The target, a PIN domain-containing protein from the Parcubacteria group, had this sequence: MSYLLDSNILIDFLNGHKETYAWVADQRKAGSILKISFVSRIEVLSLSELKDSQIKQIEDFLNTFDMNPFVSLDILGTAAALRRKKLLTLGDATIAATAIVGRMTLVTNDKKMLKVAKELVPVLSV

The starting binder, a 114-residue nanobody, had this one: QVQLVESGGGLVQAGGSLRLSCAASGSISPFGIRGWYRQAPGKQRELVAAIGALGKIRYADSVKGRFTLSRDNAKNTVYLQMNSLKPEDTAVYYCNVYQEEDYWGQGTQVTVSS

Structure prediction before any mutation:
């Protein structure tokens, strides 16, 4: 199974949500592929509560997920189409488009993301 | 292997204070969840307070405003300051680390008399 994790899943993990932590650990034990978008890397590293001393540690955490640093024209076009619906932010539209084009299950607890993306790609909340 | 050593439990009168300490040793993940649970006789073990990797703390509703969780990363130690103690806080308090599985201390008895 290939999963694309939305930013809120990564943040919940780092904030000590035991259910989210357990889900990630279980998927790794099962050999699932856990991916993130470059948008999520930016959003997690942008948390205002982060101290400079924590940045390396958080980068190491993010590096444990598979992330393609390149964005295809299909992803850009799909994100633009989602943006025209005015339901998702640019970041959320890019994350959803990454899951759609990559045919991954999108993992998110964001209700707007679940509602919009479920018509186009498998979605899961934790 | 994670080993947890608790201290600070005891008998206290209602309205009093106690400070619990939990020193951890072994392979402690920087992303693990650390905290305290408690178990009163005949009840299930319940979360009291927990702290995640980013330093965000969660409290059970029953202890908010009275208990304070803190962490000293240099000593691998978490503390639970328990103020305004009530008889219903009487329980065995367990130090916990969660990192893929739960690790528990042996528990320390807290008894609050009226």
């Amino acid at each position: 199974m290939s999963y694309l994790l939305d930013s809120n899943i990564l943040i919940d993990f780092l904030n000590g949500h035991k259910e989210t932590y357990a889900w990630v650990a279980d998927q790794r034990k099962a050999g699932s592929i856990l991916k993130i978008s470059f948008v999520s890397r930016i959003e997690v590293l942008s948390l205002s509560e982060l101290k400079d001393s924590q940045i390396k540690q958080i980068e190491d955490f993010l590096n444990t997920f598979d992330m393609n640093p390149f964005v295809s024209l299909d992803i850009l076009g799909t994100a633009a189409a989602l943006r025209r619906k005015k339901l998702l932010t640019l970041g959320d539209a890019t994350i959803a488009a990454t899951a759609i084009v990559g045919r991954m299950t999108l993992v998110t607890n964001d209700k707007k993301m679940l509602k919009v993306a479920k018509e186009l790609v498998p979605v899961l909340s934790v | 292997q994670v080993q947890l050593v608790e201290s600070g439990g005891g008998l206290v009168q209602a309205g009093g204070s106690l400070r619990l300490s939990c020193a951890a040793s072994g392979s402690i993940s920087p992303f693990g969840i650390r905290g305290w649970y408690r178990q009163a006789p005949g009840k299930q073990r319940e979360l009291v307070a927990a702290i995640g990797a980013l330093g965000k703390i969660r409290y059970a509703d029953s202890v908010k405003g009275r208990f304070t969780l803190s962490r000293d990363n240099a000593k691998n130690t978490v503390y639970l300051q328990m103020n305004s103690l009530k008889p219903e806080d009487t329980a065995v308090y367990y130090c916990n680390v969660y990192q893929e599985e739960d690790y528990w201390g042996q528990g320390t008895q807290v008894t609050v008399s009226s």

Residues are numbered sequentially along each chain, not by an antibody scheme. The site was largely helical. The binder's CDR1 lay against target residues from L14 to Y21 and against Q57 and F61, CDR2 met target L14 to H17 and I58, and CDR3 followed the target helix bearing K18, Y21, A22 and A25. Nothing was measured in a laboratory: every structure and effect described here was computed.

The first mutant carried S29M+A53N. Binder S29 had only grazed target Y21, while A53 shared a backbone hydrogen bond with target L14. Predicted binding was far weaker than that of the starting design, which remained the parent sequence. No reliable pose emerged. Asparagine may have crowded the closely paired backbones, but its effect could not be separated from that of the methionine.

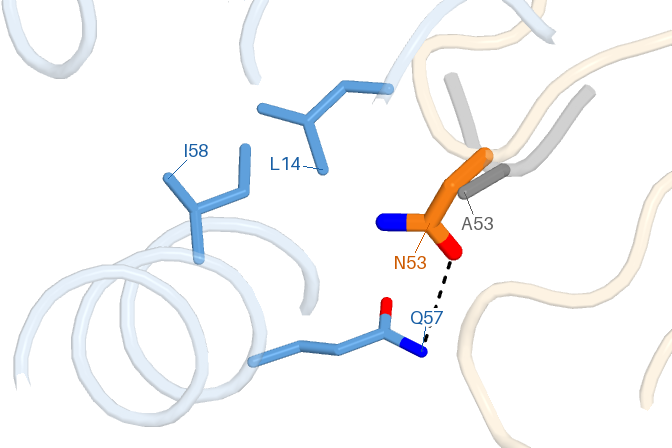
A53N is shown near target L14, Q57 and I58, with the old side chain in gray, the new one in orange and target residues in blue. Dashes in these pictures mark polar contacts in a single prediction; the description keeps to bonds found in a majority of the models.

I33Y altered a CDR1 residue that rested on target G16, K18 and Y21. With tyrosine in place, binding was predicted to be far weaker than for the parent sequence. The binder could not be placed with confidence, perhaps because a long, rigid ring did not fit where the compact isoleucine had sat.

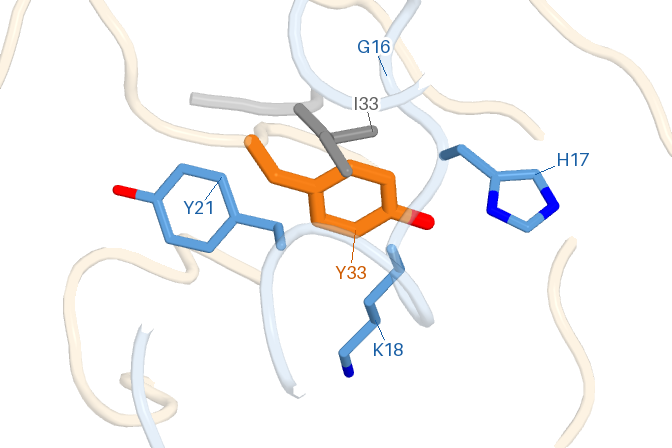
I33Y is shown with target G16, H17, K18 and Y21.

F31Y added a hydroxyl to a CDR1 ring that lay against target L14, Q57 and F61. In its presence, modelled binding appeared enhanced, and the mutant became the parent sequence. The ring now touched target F13, Q57 and F61, and the residue formed hydrogen bonds to the backbone of the latter two. Tyrosine probably kept the benefit of aromatic packing while satisfying polar groups that phenylalanine could not.

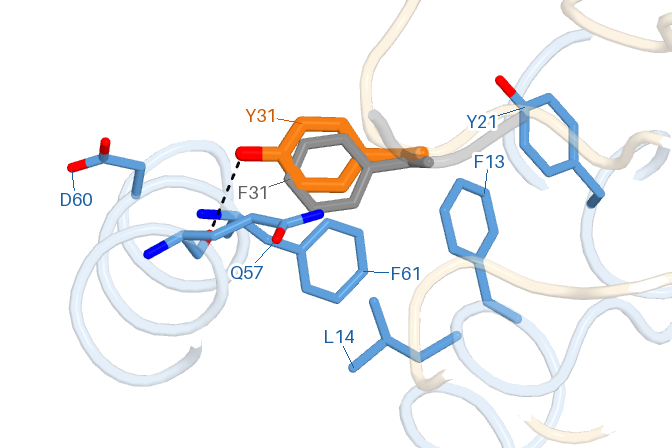
F31Y is shown among target F13, L14, Q57 and F61.

I28V+G32A changed two CDR1 positions: I28 had no persistent contact with the target, and G32 just brushed target Y21. This mutant was predicted to bind better, and both substitutions were carried forward. The contacts were essentially unchanged and did not explain the gain. A steadier loop is one possibility, since alanine restricts a backbone more than glycine does, but neither substitution was tried alone.

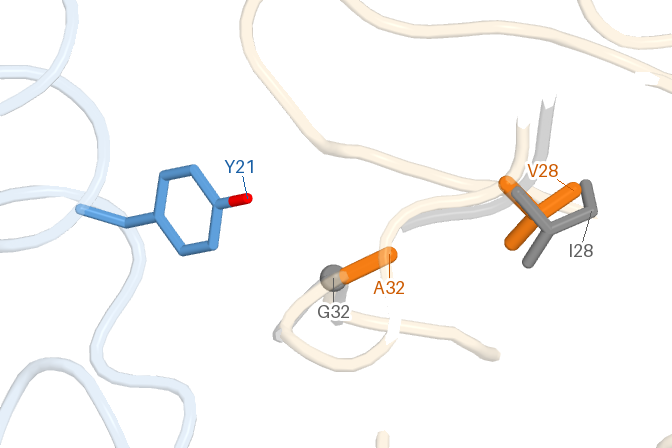
I28V+G32A is shown with target Y21.

E100G removed a CDR3 side chain that leaned on target A25 and K29. Affinity was estimated to be higher than that of the parent sequence, and the substitution was kept. Glycine made only glancing contact with target Y21, A25 and K29. The gain therefore seemed to come from something other than packing, perhaps relief of crowding or a loop conformation more accessible to glycine.

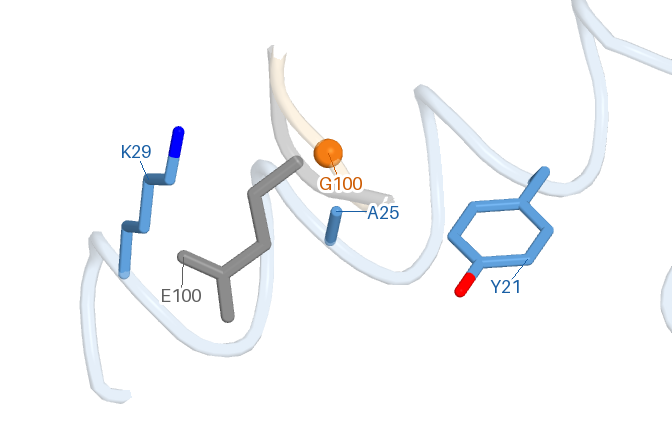
E100G is shown beside target Y21, A25 and K29.

P30S replaced a CDR1 proline that both touched target Q57 and hydrogen-bonded to it through the backbone. Following the substitution, the complex showed impaired binding in the prediction, and proline was retained. Serine kept the hydrogen bond but not the packing. Next door, binder Y31 gained contact with target F13 but lost its packing against Q57 and both hydrogen bonds to the target backbone, suggesting that position 30 influenced how the tyrosine was seated.

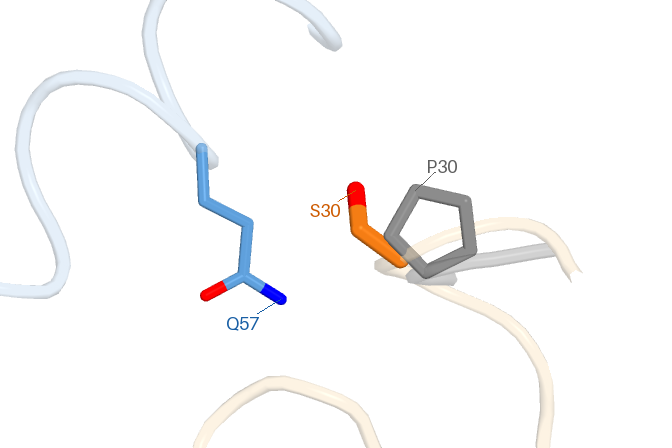
P30S is shown with target Q57.

I33F+G52S paired a change at binder I33, which lay on target G16, K18 and Y21, with one at G52 in CDR2, which skimmed target L14, N15 and G16. Computed binding was far weaker than that of the parent sequence, and the pair was discarded. There was no dependable pose. The result echoed I33Y and was consistent with a ring being too bulky at position 33, although the serine could also have contributed.

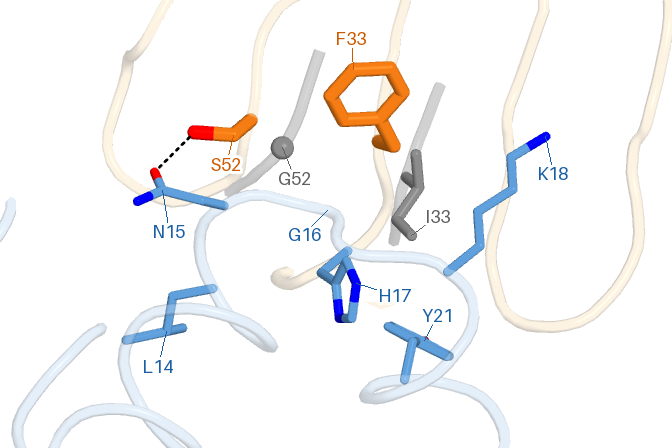
I33F+G52S is shown with target L14 through K18 and Y21.

Y98Q exchanged a CDR3 ring, packed against target K18, Y21 and A22, for a flexible amide. With glutamine in place, binding was expected to be far weaker, so tyrosine stayed. The complex had no well-defined arrangement. The broad ring had probably covered the nonpolar parts of this helix in a way that glutamine could not.

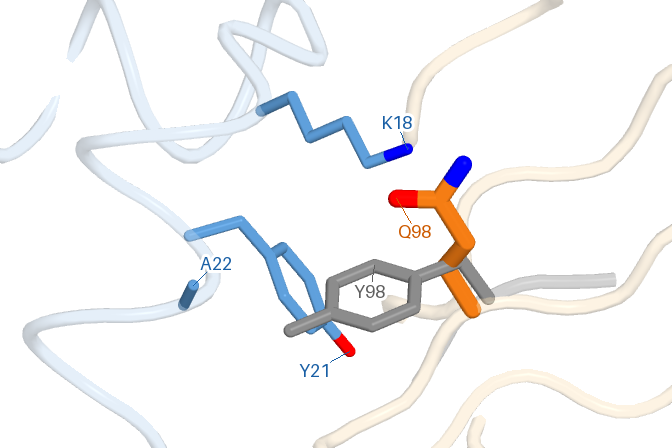
Y98Q is shown against target K18, Y21 and A22.

G100Q put a side chain on the CDR3 glycine that lightly touched target Y21, A25 and K29. In its presence, predicted binding appeared greatly diminished, and the parent sequence stood. Glutamine only grazed target Y21 and A25. Because neutral glutamine, like glutamate, fared worse than glycine, size or backbone freedom seemed a likelier explanation than charge alone.

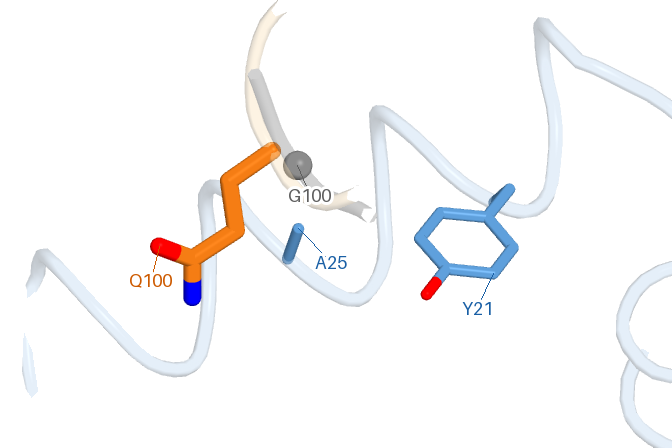
G100Q is shown with target Y21 and A25.

Y31I+G100E replaced the tyrosine that packed against and hydrogen-bonded to target Q57 and F61, and returned glutamate to the lightly engaged position 100. The mutant was predicted to bind far worse and was set aside. Isoleucine touched target F13, L14 and F61 without hydrogen bonding, and glutamate rested on target A25. Binder A53 gained a backbone hydrogen bond to target Q54, but binder P30 lost its bond to target Q57 and binder L54 lost contact with target I58. Both substitutions removed residues favored earlier, so both plausibly contributed.

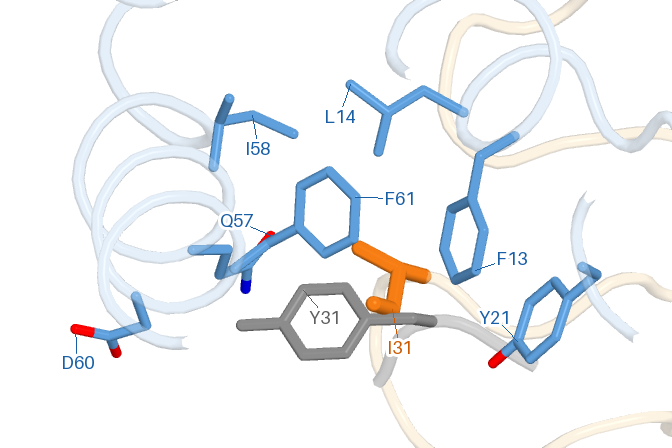
Y31I is shown among target F13, L14, Q57, I58 and F61.

D102N neutralized the CDR3 aspartate that formed a salt bridge with target K18. Affinity was estimated to be close to that of the parent sequence, which was left unchanged. Asparagine hydrogen-bonded to the same lysine, so a neutral polar partner apparently served about as well as a charged one.

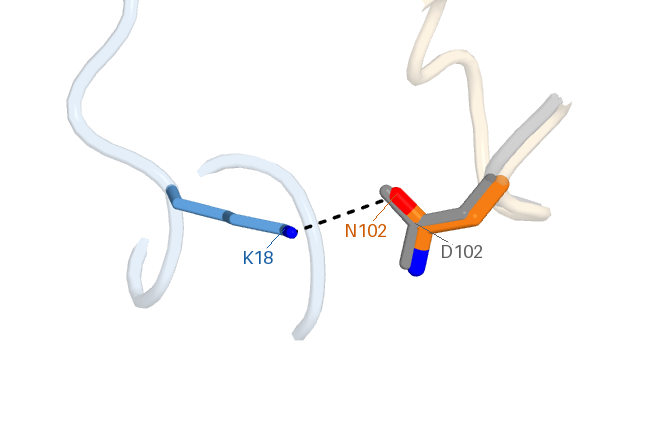
D102N is shown with target K18.

L54I moved the branch point of a CDR2 side chain that lay against target L14 and I58, at a residue whose backbone bonded to that of L14. Following this change, the modelled complex showed essentially unchanged binding, and leucine was kept. Isoleucine preserved those contacts, reached target L50 and added a backbone hydrogen bond to target Q54. The hydrophobic patch seemed to accept either isomer, with no evident reward for the extra contacts.

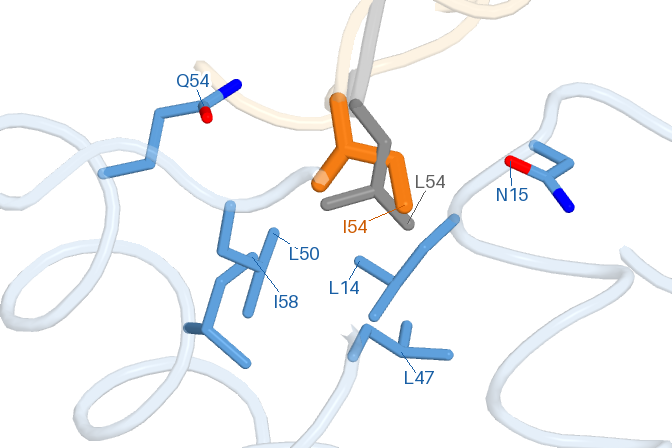
L54I is shown with target L14, L50, Q54 and I58.

L54F placed an aromatic ring at the same position, where leucine touched target L14 and I58. Binding was computed to be far weaker than that of the parent sequence, and the ring was not adopted. Phenylalanine retained the backbone bond to target L14, added one to Q54, and contacted target L14, L47, L50 and I58. These contacts did not account for the loss, though accommodating the larger ring may have strained the fit.

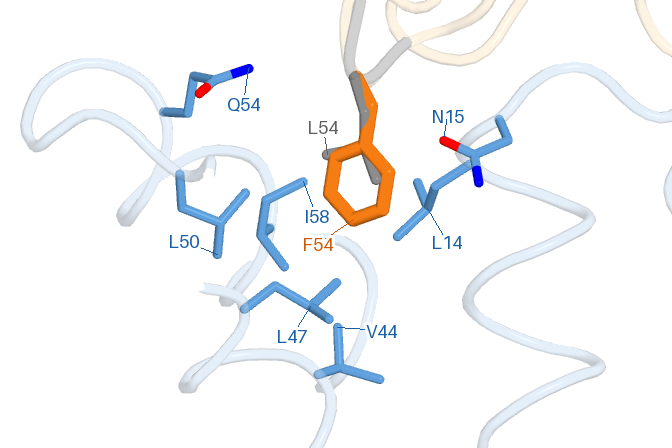
L54F is shown among target L14, V44, L47, L50, Q54 and I58.

P30Q revisited the proline that packed against and hydrogen-bonded to target Q57. With glutamine in place, predicted binding was about the same as for the parent sequence, which kept its proline. The backbone bond survived without the packing, while binder Y31 gained contact with target L14 and binder L54 gained a backbone bond to target Q54. Unlike serine, glutamine left the hydrogen bonds of Y31 intact, suggesting that these mattered more than proline itself.

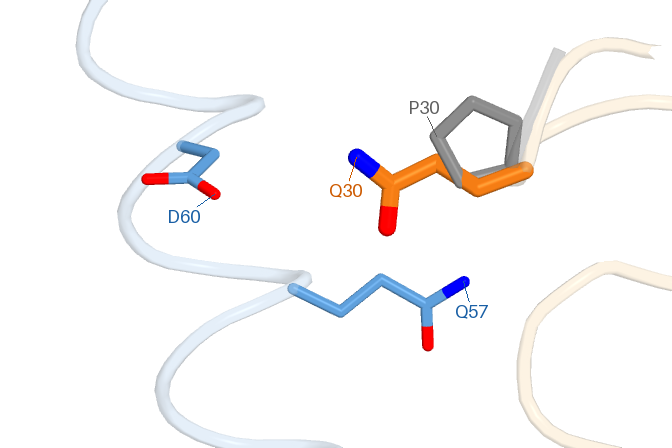
P30Q is shown with target Q57 and D60.

L54V shortened the side chain lying on target L14 and I58. In the presence of valine, computed binding appeared diminished, and leucine again stayed. Valine kept the backbone bond and touched target L14, L50 and I58, so no missing contact explained the decline. Taken with isoleucine and phenylalanine, it suggested a patch best filled by an aliphatic side chain of leucine's size.

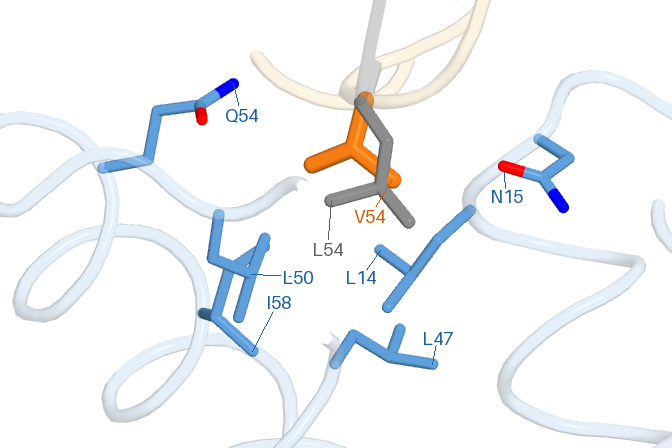
L54V is shown with target L14, L47, L50 and I58.

A32N+I33N introduced two amides into CDR1, where A32 brushed target Y21 and I33 covered target G16, K18 and Y21. The mutant was predicted to bind far worse and was dropped. No trustworthy pose was obtained. A polar group at position 33 would be expected to sacrifice hydrophobic packing, but the larger residue at 32 might equally have disturbed the loop.

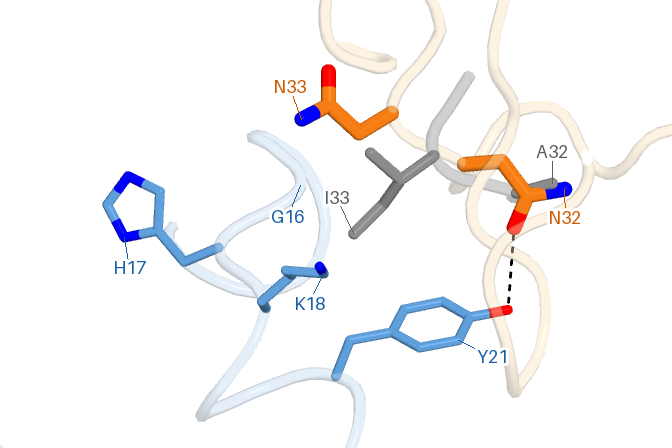
A32N+I33N is shown with target G16, H17, K18 and Y21.

R58N+Y98H changed a CDR2 arginine that by now only skimmed target G16, together with the tyrosine lying on target K18, Y21 and A22. Affinity was estimated to be lower than that of the parent sequence, and neither substitution was kept. Asparagine grazed target N15 and G16, while histidine held K18 and Y21 but no longer packed against A22. The loss was milder than with Y98Q, hinting that a smaller ring did part of the work of tyrosine, although the share due to R58N was unknown.

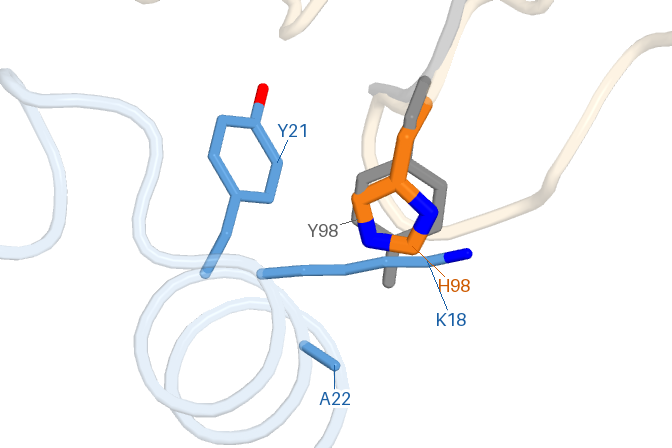
Y98H is shown against target K18, Y21 and A22.

G52W+G100A gave side chains to two binder glycines, the first in slight contact with target L14, N15 and G16, the second with target Y21, A25 and K29. Following these substitutions, the complex showed severely impaired binding in the prediction, and the parent sequence was retained. The binder found no convincing position. Tryptophan probably lacked room so close to the target, though alanine at 100 may have carried its own cost.

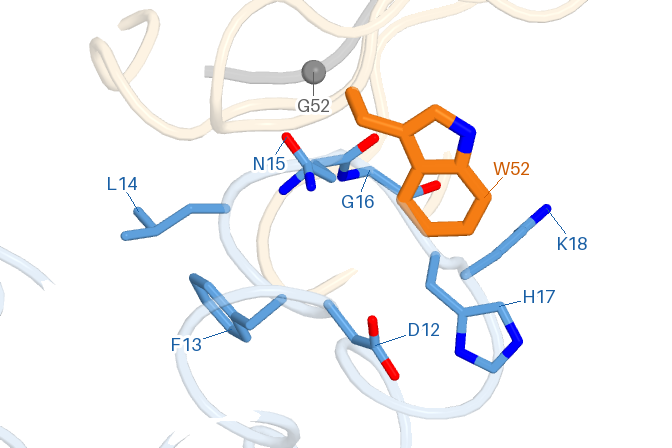
G52W is shown with the mutant laid onto the pose of the parent sequence, beside target D12 through K18.

The best design overall carried I28V+F31Y+G32A+E100G. It had a confidently modelled interface and was predicted to bind far better than the starting nanobody. Its sequence was: QVQLVESGGGLVQAGGSLRLSCAASGSVSPYAIRGWYRQAPGKQRELVAAIGALGKIRYADSVKGRFTLSRDNAKNTVYLQMNSLKPEDTAVYYCNVYQGEDYWGQGTQVTVSS

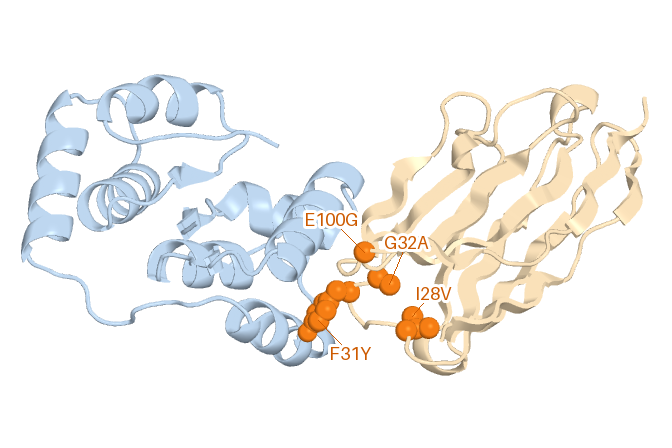
The whole final complex is shown with the target in pale blue, the binder in pale orange and the side chains that differ from the start as orange spheres.

The predictions favored a binder that met this target with a few closely fitted side chains. They favored tyrosine at binder position 31, packing against target Q57 and F61 and hydrogen-bonding to their backbone, and a compact hydrophobic residue such as isoleucine at 33, over target G16, K18 and Y21. Leucine or isoleucine suited position 54, against target L14 and I58, with the backbones of binder residues 53 and 54 bonded to that of L14. Tyrosine suited position 98, across target K18, Y21 and A22.

Around this core, the predictions favored glycine at binder position 100 and the pairing of V28 with A32. They accepted proline or glutamine at 30, and aspartate or asparagine at 102 as a partner for target K18. Binder K56 lay on target N15 but was never varied. They disfavored an aromatic ring at 33, phenylalanine or valine at 54, serine at 30, glutamine at 98 and long polar side chains at 100. Enlarging binder G52 or A53 also looked risky, though each was tried only alongside another substitution. Added contacts did not by themselves improve predicted binding, which seemed to depend more on side chains of suitable size and well-placed hydrogen bonds.